The target was a ricin-type beta-trefoil lectin domain protein from Streptomyces. Its binding site combined short stretches of strand with the neighbouring loops, and the binder was a 121-residue nanobody.

Target sequence: MPVADPLPTASTFTLKGTGSGRCLDVPNGQTGVQVQIYACSGNANQTITRTSAGELRVSGKCLAANADGTTTGTKVILWACNGKTSQQWSFRVDGSIVNRSNGLVLDVTGAGTANGAKVQLWTGLGTANQTWTRS

Starting nanobody: EVQLVESGGGTVQPGGSLRLSCEVSGTFFSIYRAGWDRQAPGKQRELVATIFSDGEAFYADSVKGRFAISRDKDKNTVYLEMNNLKPEDTAVYYCDVVTRNLVTGKYRRSWGQGTQVTVSS

A model of the two together, with the target as the first chain:
């Protein structure tokens, strides 16, 4: 049976969207801005460190459900780490990434594939715009 | 297509327990993901519990430790055990499933008509 929340041997990686071939990207590394997909660059704003608590850190800040939102369409932003489950994520073997506060998954809005397509929380549908690989 | 039948709602005193059931019926399907949403009057619908095909479950913080989601694979039935109920748990609860059609491979989201849960002293 697949491991529901495996931690890779290295805790730092990029997240590449299966549907787009692009990487999860924090525009200019800015806090409070909705994260997006963008051409994979290897830069710090696309470099993710996973902590033992399930945080996904970019430049020392945490990917978060905006305003601790629990509804579909909630924006995913970069924010100061606060220890809440809204900033904790579980990796699933099917490639989806689940927010621990609500059970919703990282979703590229509208199944967009272009640079700048926004990332939100949505119901897990098993689709390619909700599927990510680590590298 | 699949059909969902929710049951188990009702009125209960604070501290009480209820078990919701959602029976999924149809042909040539498997359940990829199931969950329970709730909506109180004047509030947005919220996902309170979800379970994936491998049994991994996730919960809203407001219900963690009190609610438990499970499934019976043989009966295609999803359960929500609700314990230590509080007045703020009063809502219509909707079963919310994503199924995979075993012939076409396509995923489809379906939800039920809802079942009322009322917690009153």
């Amino acid at each position: 049976m697949p491991v529901a929340d495996p931690l890779p041997t290295a805790s730092t990686f990029t997240l590449k969207g299966t549907g787009s071939g692009r990487c999860l990207d924090v525009p200019n590394g800015q806090t409070g801005v909705q994260v997006q997909i963008y051409a994979c660059s290897g830069n710090a704003n696309q470099t993710i460190t996973r902590t033992s608590a399930g945080e996904l850190r970019v430049s020392g800040k945490c990917l978060a459900a905006n305003a601790d939102g629990t509804t579909t369409g909630t924006k995913v932003i970069l924010w100061a780490c606060n220890g809440k489950t809204s900033q904790q994520w579980s990796f699933r073997v099917d490639g989806s990434i689940v927010n621990r506060s609500n059970g919703l998954v990282l979703d590229v809005t509208g199944a967009g594939t272009a640079n700048g397509a926004k990332v939100q929380l949505w119901t897990g549908l098993g689709t390619a715009n909700q599927t990510w690989t680590r590298s | 297509e699949v059909q969902l039948v929710e049951s188990g709602g009702g009125t209960v005193q604070p501290g009480g327990s209820l078990r919701l059931s959602c029976e999924v019926s149809g042909t040539f399907f498997s359940i990829y993901r199931a969950g329970w949403d709730r909506q109180a009057p004047g509030k947005q619908r919220e996902l309170v519990a979800t379970i994936f095909s491998d049994g991994e479950a996730f919960y809203a913080d407001s219900v963690k430790g009190r609610f438990a989601i499970s499934r019976d694979k043989d009966k295609n039935t999803v359960y929500l055990e609700m314990n230590n109920l509080k007045p703020e748990d009063t809502a219509v609860y909707y079963c919310d499933v994503v199924t995979r059609n075993l012939v076409t491979g396509k995923y489809r989201r379906s939800w039920g008509q809802g079942t009322q849960v009322t917690v009153s002293s």

The structures and outcomes described here were all predictions, with no experimental measurements behind them. Residues are numbered sequentially along each chain, without an antibody numbering scheme.

At the start, the nanobody's CDR2 loop gathered around target Arg92, while CDR1 reached target Asp94 and joined CDR3 against the target loop from Thr123 to Gly126. Framework residues added further contacts. Each step made a substitution in the template, meaning the best design so far.

## Step 1: arginine 109 to aspartate

Changing arginine 109 to aspartate lowered the binder's predicted affinity. In CDR3, Arg109 had hydrogen-bonded to target Thr123 and rested against both Thr123 and Leu125. The variant could not be placed confidently on the target, but a short, negatively charged side chain may have been a poor neighbour for that leucine. The starting design remained the template.

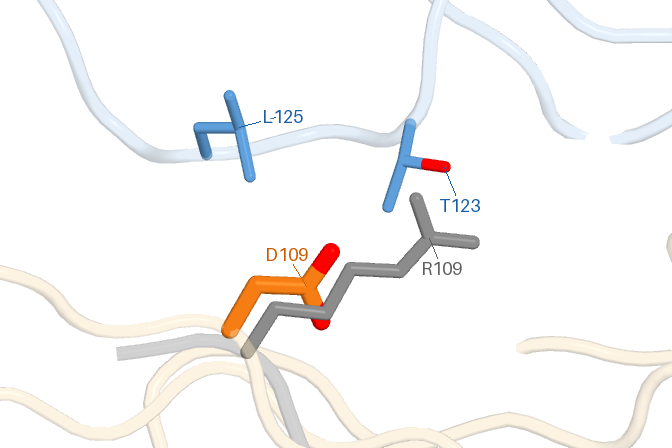
Arginine 109 to aspartate, with the old side chain gray, the new one orange, and target Thr123 and Leu125 blue. Here and below, any dashes link polar atoms that lie close in one sampled model; the description keeps to bonds found in a majority of the models.

## Step 2: tyrosine 32 to glycine

With tyrosine 32 changed to glycine, the binder was expected to attach far less firmly. This CDR1 tyrosine had hydrogen-bonded to target Asp94 and lain against Asp94, Leu125 and Gly126. No reliable arrangement emerged with glycine, which offers neither ring nor hydroxyl and may also have loosened the loop. Tyr32 stayed.

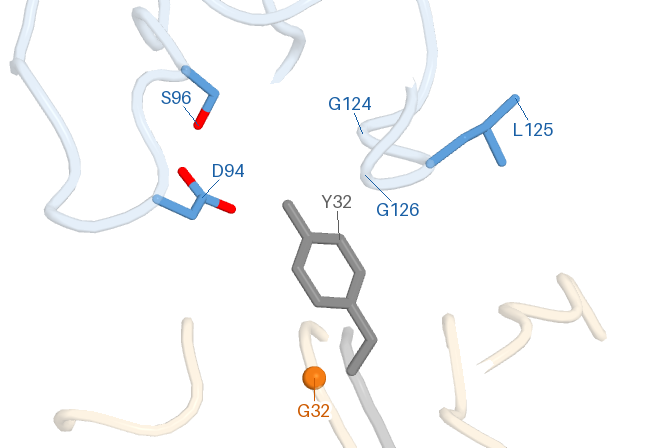
Tyrosine 32 to glycine, near target Asp94, Leu125 and Gly126.

## Step 3: phenylalanine 52 to tyrosine

For this binder, phenylalanine 52 to tyrosine was predicted to be roughly neutral. The CDR2 ring still met target Arg92, and now also touched target Val98 and hydrogen-bonded to the backbone of Gly103. Elsewhere, binder Phe58 gained contact with target Arg100, while binder Lys64 lost its hydrogen bond to that residue's backbone. Gains and losses may have cancelled, and the template was unchanged.

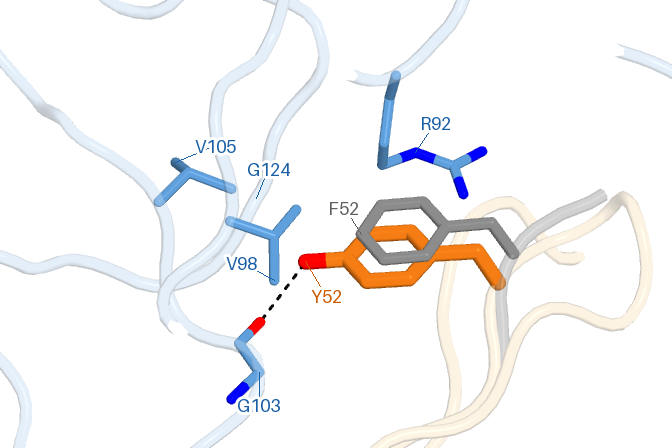
Phenylalanine 52 to tyrosine, near target Arg92, Val98 and Gly103.

## Step 4: glutamate 56 to asparagine

Bearing the glutamate 56 to asparagine substitution, the binder was computed to bind far less strongly. Glu56 had formed a salt bridge from CDR2 to target Arg92, alongside binder Asp54. Asparagine is shorter and uncharged, so losing that pairing probably explained why the variant found no convincing position. Glu56 was retained.

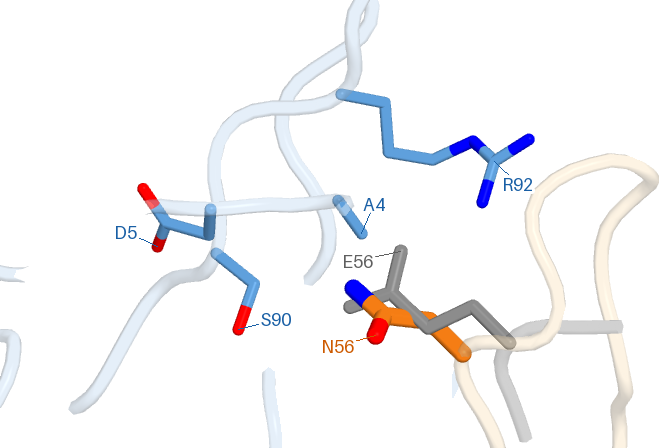
Glutamate 56 to asparagine, near target Ser90 and Arg92.

## Step 5: alanine 34 to methionine

Carrying alanine 34 to methionine, the design was predicted to be a stronger binder than the template. Neither residue at this CDR1 position made lasting contact with the target, and binder Arg33 lost its packing against target Thr123, so the contacts did not explain the gain. The larger side chain may have filled space within the nanobody. This variant became the template.

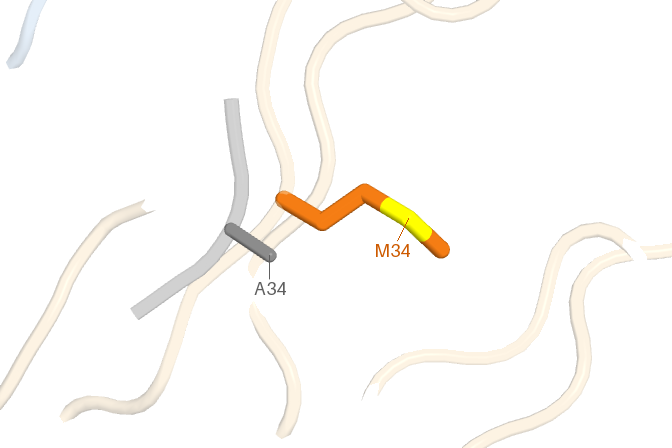
Alanine 34 to methionine, with no target residue close enough to draw.

## Step 6: valine 98 to tyrosine

Once the binder acquired valine 98 to tyrosine, the modelled complex was far less stable. The compact CDR3 valine had sat against target Leu125, a pairing of two hydrophobic side chains. Tyrosine gave no dependable binding geometry, perhaps because its ring was too bulky for the space. The template kept valine.

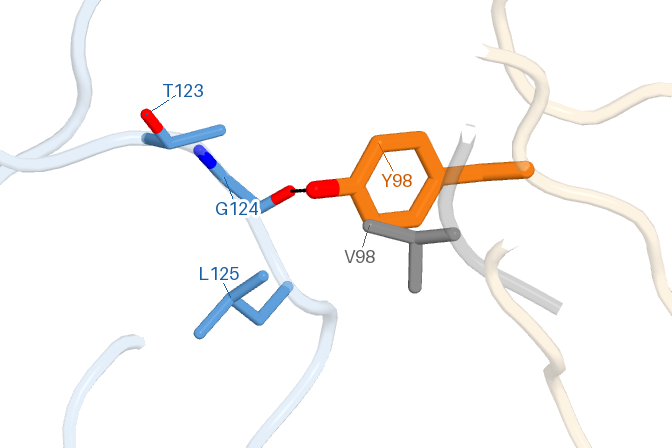
Binder valine 98 to tyrosine, near target Thr123, Gly124 and Leu125.

## Step 7: phenylalanine 52 to tyrosine

Introducing phenylalanine 52 to tyrosine into the Met34 template greatly raised its predicted affinity. The ring lay against target Arg92 both before and after, and the contact changes were elsewhere. Binder Phe58 now reached Arg92 too, and binder Arg33 gained a hydrogen bond to target Thr123 as binder Arg109 lost one.

The same substitution had made little difference in step 3, and only Met34 distinguished the two templates. Its value therefore appeared to depend on that methionine, possibly through the way the loops settled together. Tyr52 joined the template.

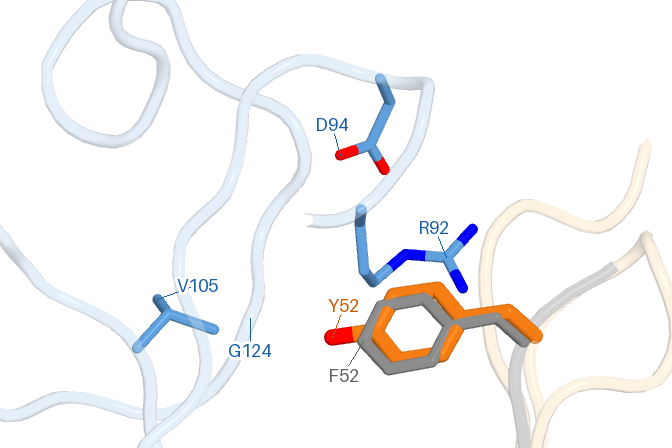
Phenylalanine 52 to tyrosine, near target Arg92, Asp94, Val105 and Gly124.

## Step 8: aspartate 96 to threonine

With aspartate 96 changed to threonine, the binder was expected to attach less firmly. Asp96, at the base of CDR3, had only grazed target Thr123. Threonine made no persistent contact, although binder Asp61 gained a hydrogen bond to target Ser101. These changes left the decline unexplained, and Asp96 stayed.

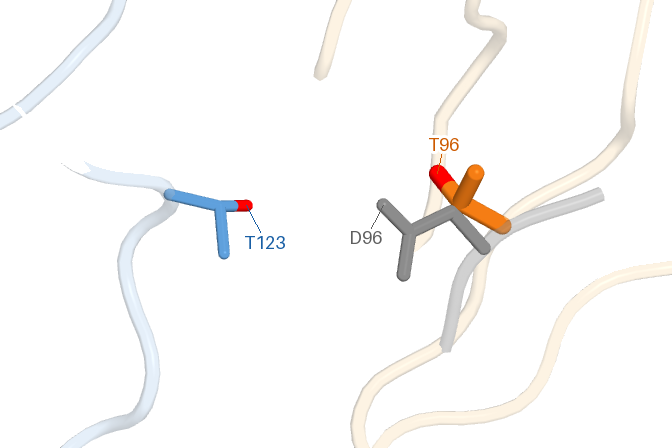
Aspartate 96 to threonine, near target Thr123.

## Step 9: tyrosine 59 to leucine

Tyrosine 59 to leucine was about neutral for predicted binding. The CDR2 tyrosine had merely brushed the target from Arg100 to Gly103, and leucine still brushed Arg100 and Ser101. Binder Asp61 again gained a hydrogen bond to target Ser101. The ring seemed to contribute little, and the substitution was not carried forward.

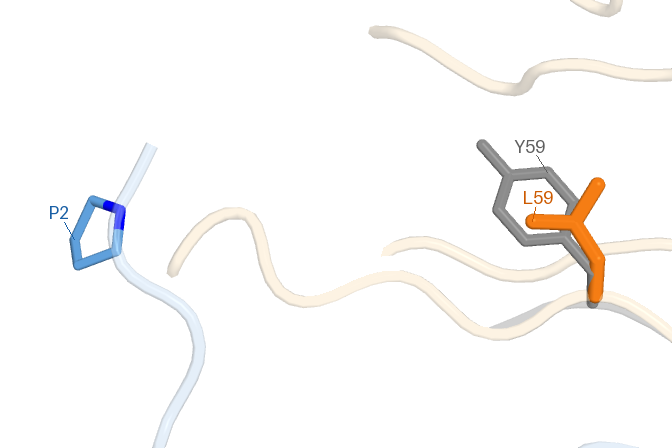
Tyrosine 59 to leucine, near target Pro2.

## Step 10: phenylalanine 58 to tyrosine

Bearing the phenylalanine 58 to tyrosine substitution, the binder was computed to bind much less strongly. In CDR2, Phe58 had nestled against target Val3, Ser90, Arg92 and Val98, whereas the variant could not be positioned reliably. The added hydroxyl may have crowded this patch or been buried without a hydrogen-bonding partner. Phe58 was kept.

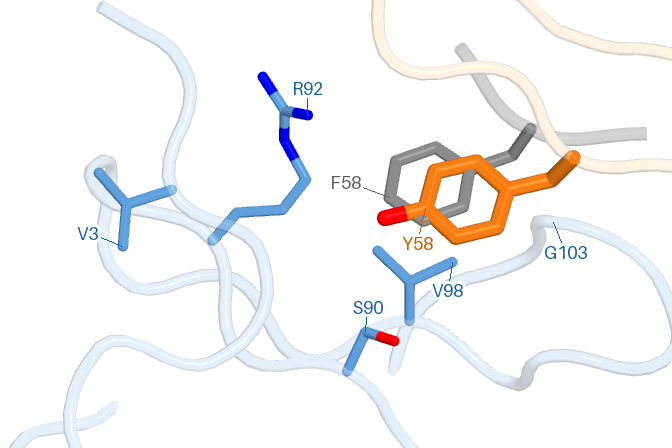
Phenylalanine 58 to tyrosine, near target Val3, Ser90, Arg92 and Val98.

## Step 11: alanine 57 to glycine

Carrying alanine 57 to glycine, the design was predicted to bind about as well as the template. Although it lay between binder Glu56 and Phe58 in CDR2, this position engaged the target steadily in neither form. Removing its methyl group apparently cost little, and the template stood.

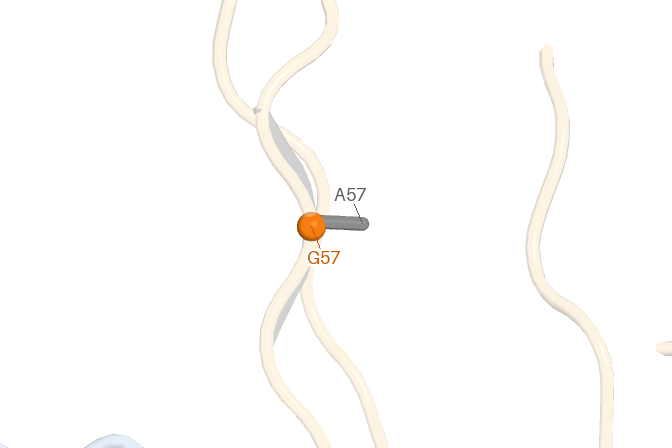
Alanine 57 to glycine, with no target residue close enough to draw.

## Step 12: arginine 109 to leucine

When the binder acquired arginine 109 to leucine, the modelled complex was about as stable as before. Leucine kept the contact with target Leu125 and gave up the one with Thr123. In this template Arg109 had already lost its hydrogen bond, so hydrophobic packing may have been enough. That would also fit the poorer result with aspartate, though on an earlier template. Arg109 remained.

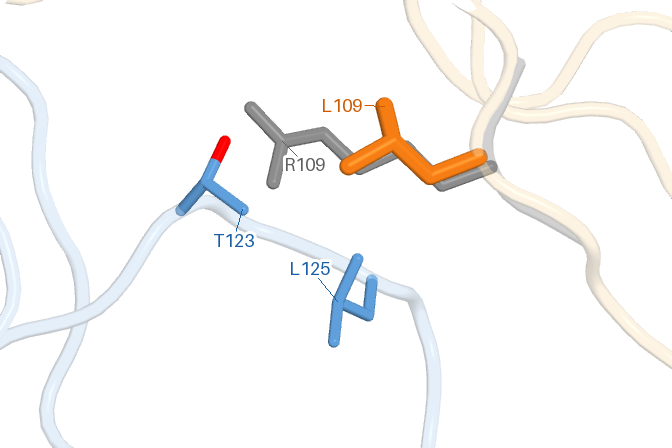
Arginine 109 to leucine, near target Thr123 and Leu125.

## Step 13: tyrosine 32 to glutamine

Changing tyrosine 32 to glutamine sharply lowered predicted affinity. Where tyrosine had engaged target Asp94, Leu125 and Gly126, glutamine yielded no trustworthy complex. Glutamine can donate hydrogen bonds, so this result and the glycine one suggested that the ring's reach and broad surface mattered. The template kept Tyr32.

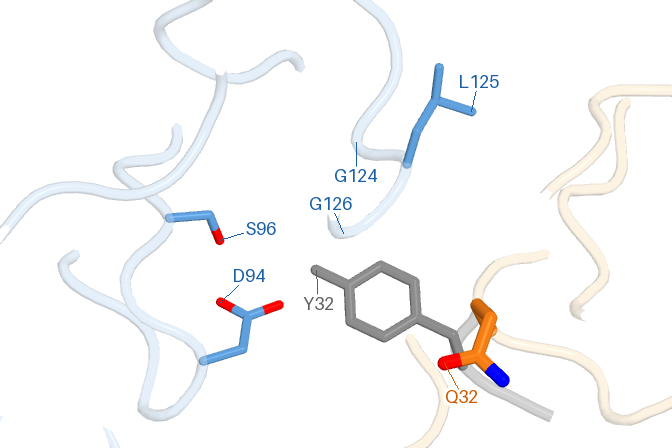
Tyrosine 32 to glutamine, near target Asp94, Leu125 and Gly126.

## Step 14: tyrosine 107 to asparagine

With tyrosine 107 changed to asparagine, the binder was expected to attach more firmly. The CDR3 tyrosine had leaned on target Gly126, and asparagine instead hydrogen-bonded to the backbone of target Leu125. Loops often leave backbone groups free to pair, so a small amide plausibly suited this spot better than a large ring. Asn107 entered the template.

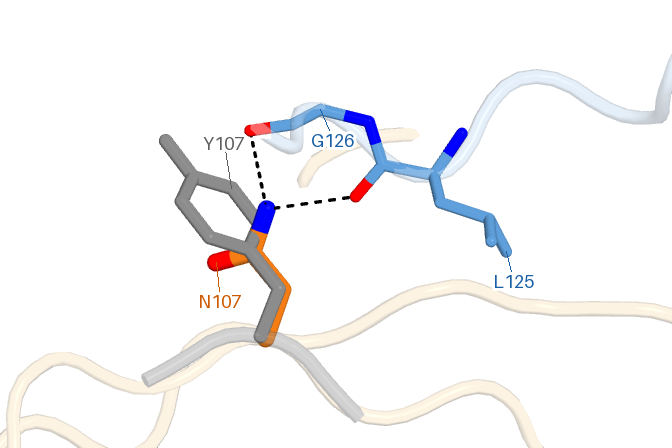
Tyrosine 107 to asparagine, near target Leu125 and Gly126.

## Step 15: valine 98 to tyrosine

For this updated binder, valine 98 to tyrosine severely hindered predicted binding. Valine had still rested on target Leu125, and tyrosine again left the binder's placement uncertain. The intervening substitutions at binder positions 52 and 107 had apparently made no room for a ring here, and valine stayed.

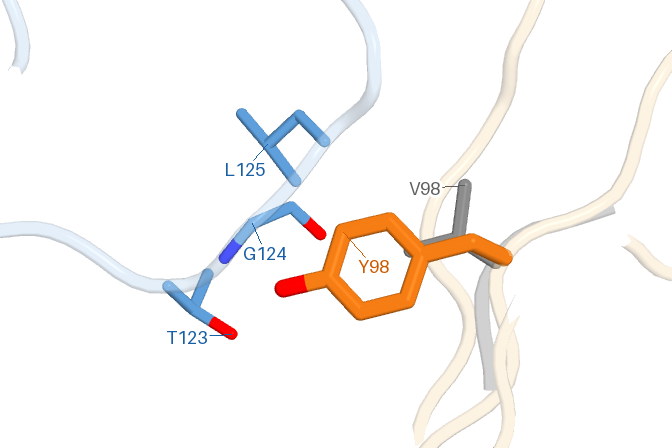
Binder valine 98 to tyrosine, laid onto the earlier design's pose, near target Thr123, Gly124 and Leu125.

## Step 16: tyrosine 52 to phenylalanine

Bearing the tyrosine 52 to phenylalanine substitution, the binder was computed to bind less strongly. Contact with target Arg92 survived, but binder Arg33 lost the hydrogen bond to target Thr123 gained in step 7. This supported an indirect role for the hydroxyl when Met34 was present. Tyr52 was retained.

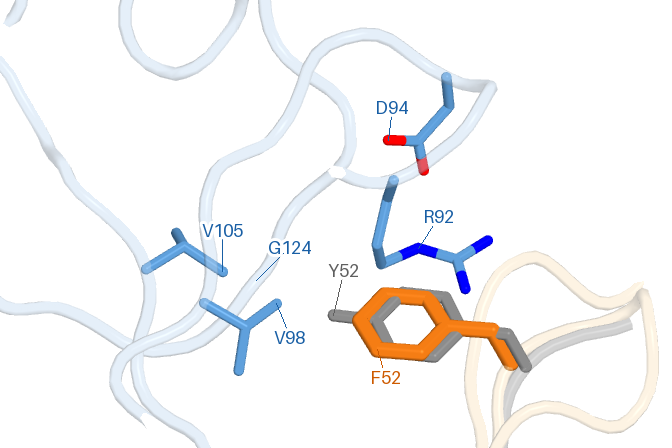
Tyrosine 52 to phenylalanine, near target Arg92, Asp94 and Val98.

## Step 17: phenylalanine 58 to histidine

Carrying phenylalanine 58 to histidine, the design was predicted to be a far weaker binder than the template. Phenylalanine had covered target Ser90, Arg92 and Val98, while the smaller histidine reached only the valine. Together with step 10, this suggested that the patch favored a nonpolar ring of phenylalanine's size. Phe58 stayed.

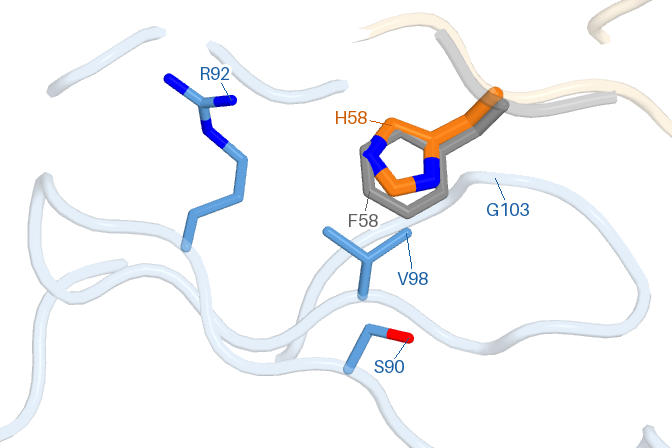
Phenylalanine 58 to histidine, near target Ser90, Arg92 and Val98.

## The resulting design

The best design combined alanine 34 to methionine, phenylalanine 52 to tyrosine and tyrosine 107 to asparagine. It was predicted to bind far better than the starting nanobody, with a confidently modelled interface.

Final sequence: EVQLVESGGGTVQPGGSLRLSCEVSGTFFSIYRMGWDRQAPGKQRELVATIYSDGEAFYADSVKGRFAISRDKDKNTVYLEMNNLKPEDTAVYYCDVVTRNLVTGKNRRSWGQGTQVTVSS

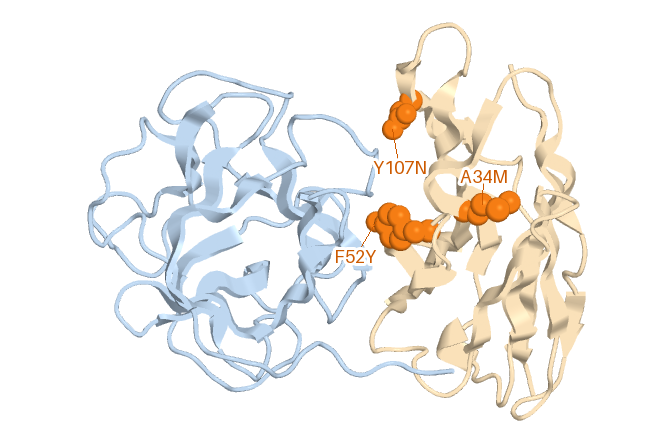
The whole final complex, with the target pale blue, the binder pale orange, and side chains that differ from the start as orange spheres.

## What this target wanted from a binder

Around target Arg92, the predictions favored acidic and aromatic binder side chains: Asp54 and Glu56 for salt bridges, and Tyr52 and Phe58 for packing. Tyrosine outperformed phenylalanine at position 52 only alongside Met34, which itself made no steady target contact.

Around target Leu125, they favored the binder's Tyr32, which also bonded to target Asp94, a compact hydrophobic valine at position 98, and an amide at 107 that could pair with the target backbone. Binder Arg33 added hydrogen bonds to this loop, and framework residues Gln44, Leu47, Asp61 and Lys64 extended the interface, though these, like Asp54, were never varied.

Leucine at binder position 59 or 109 and glycine at 57 were tolerated. The predictions argued against aspartate at 109 and threonine at 96, and most strongly against removing the ring at 32, trading the acid at 56 for asparagine, putting a more polar ring at 58, or placing a bulky tyrosine at 98.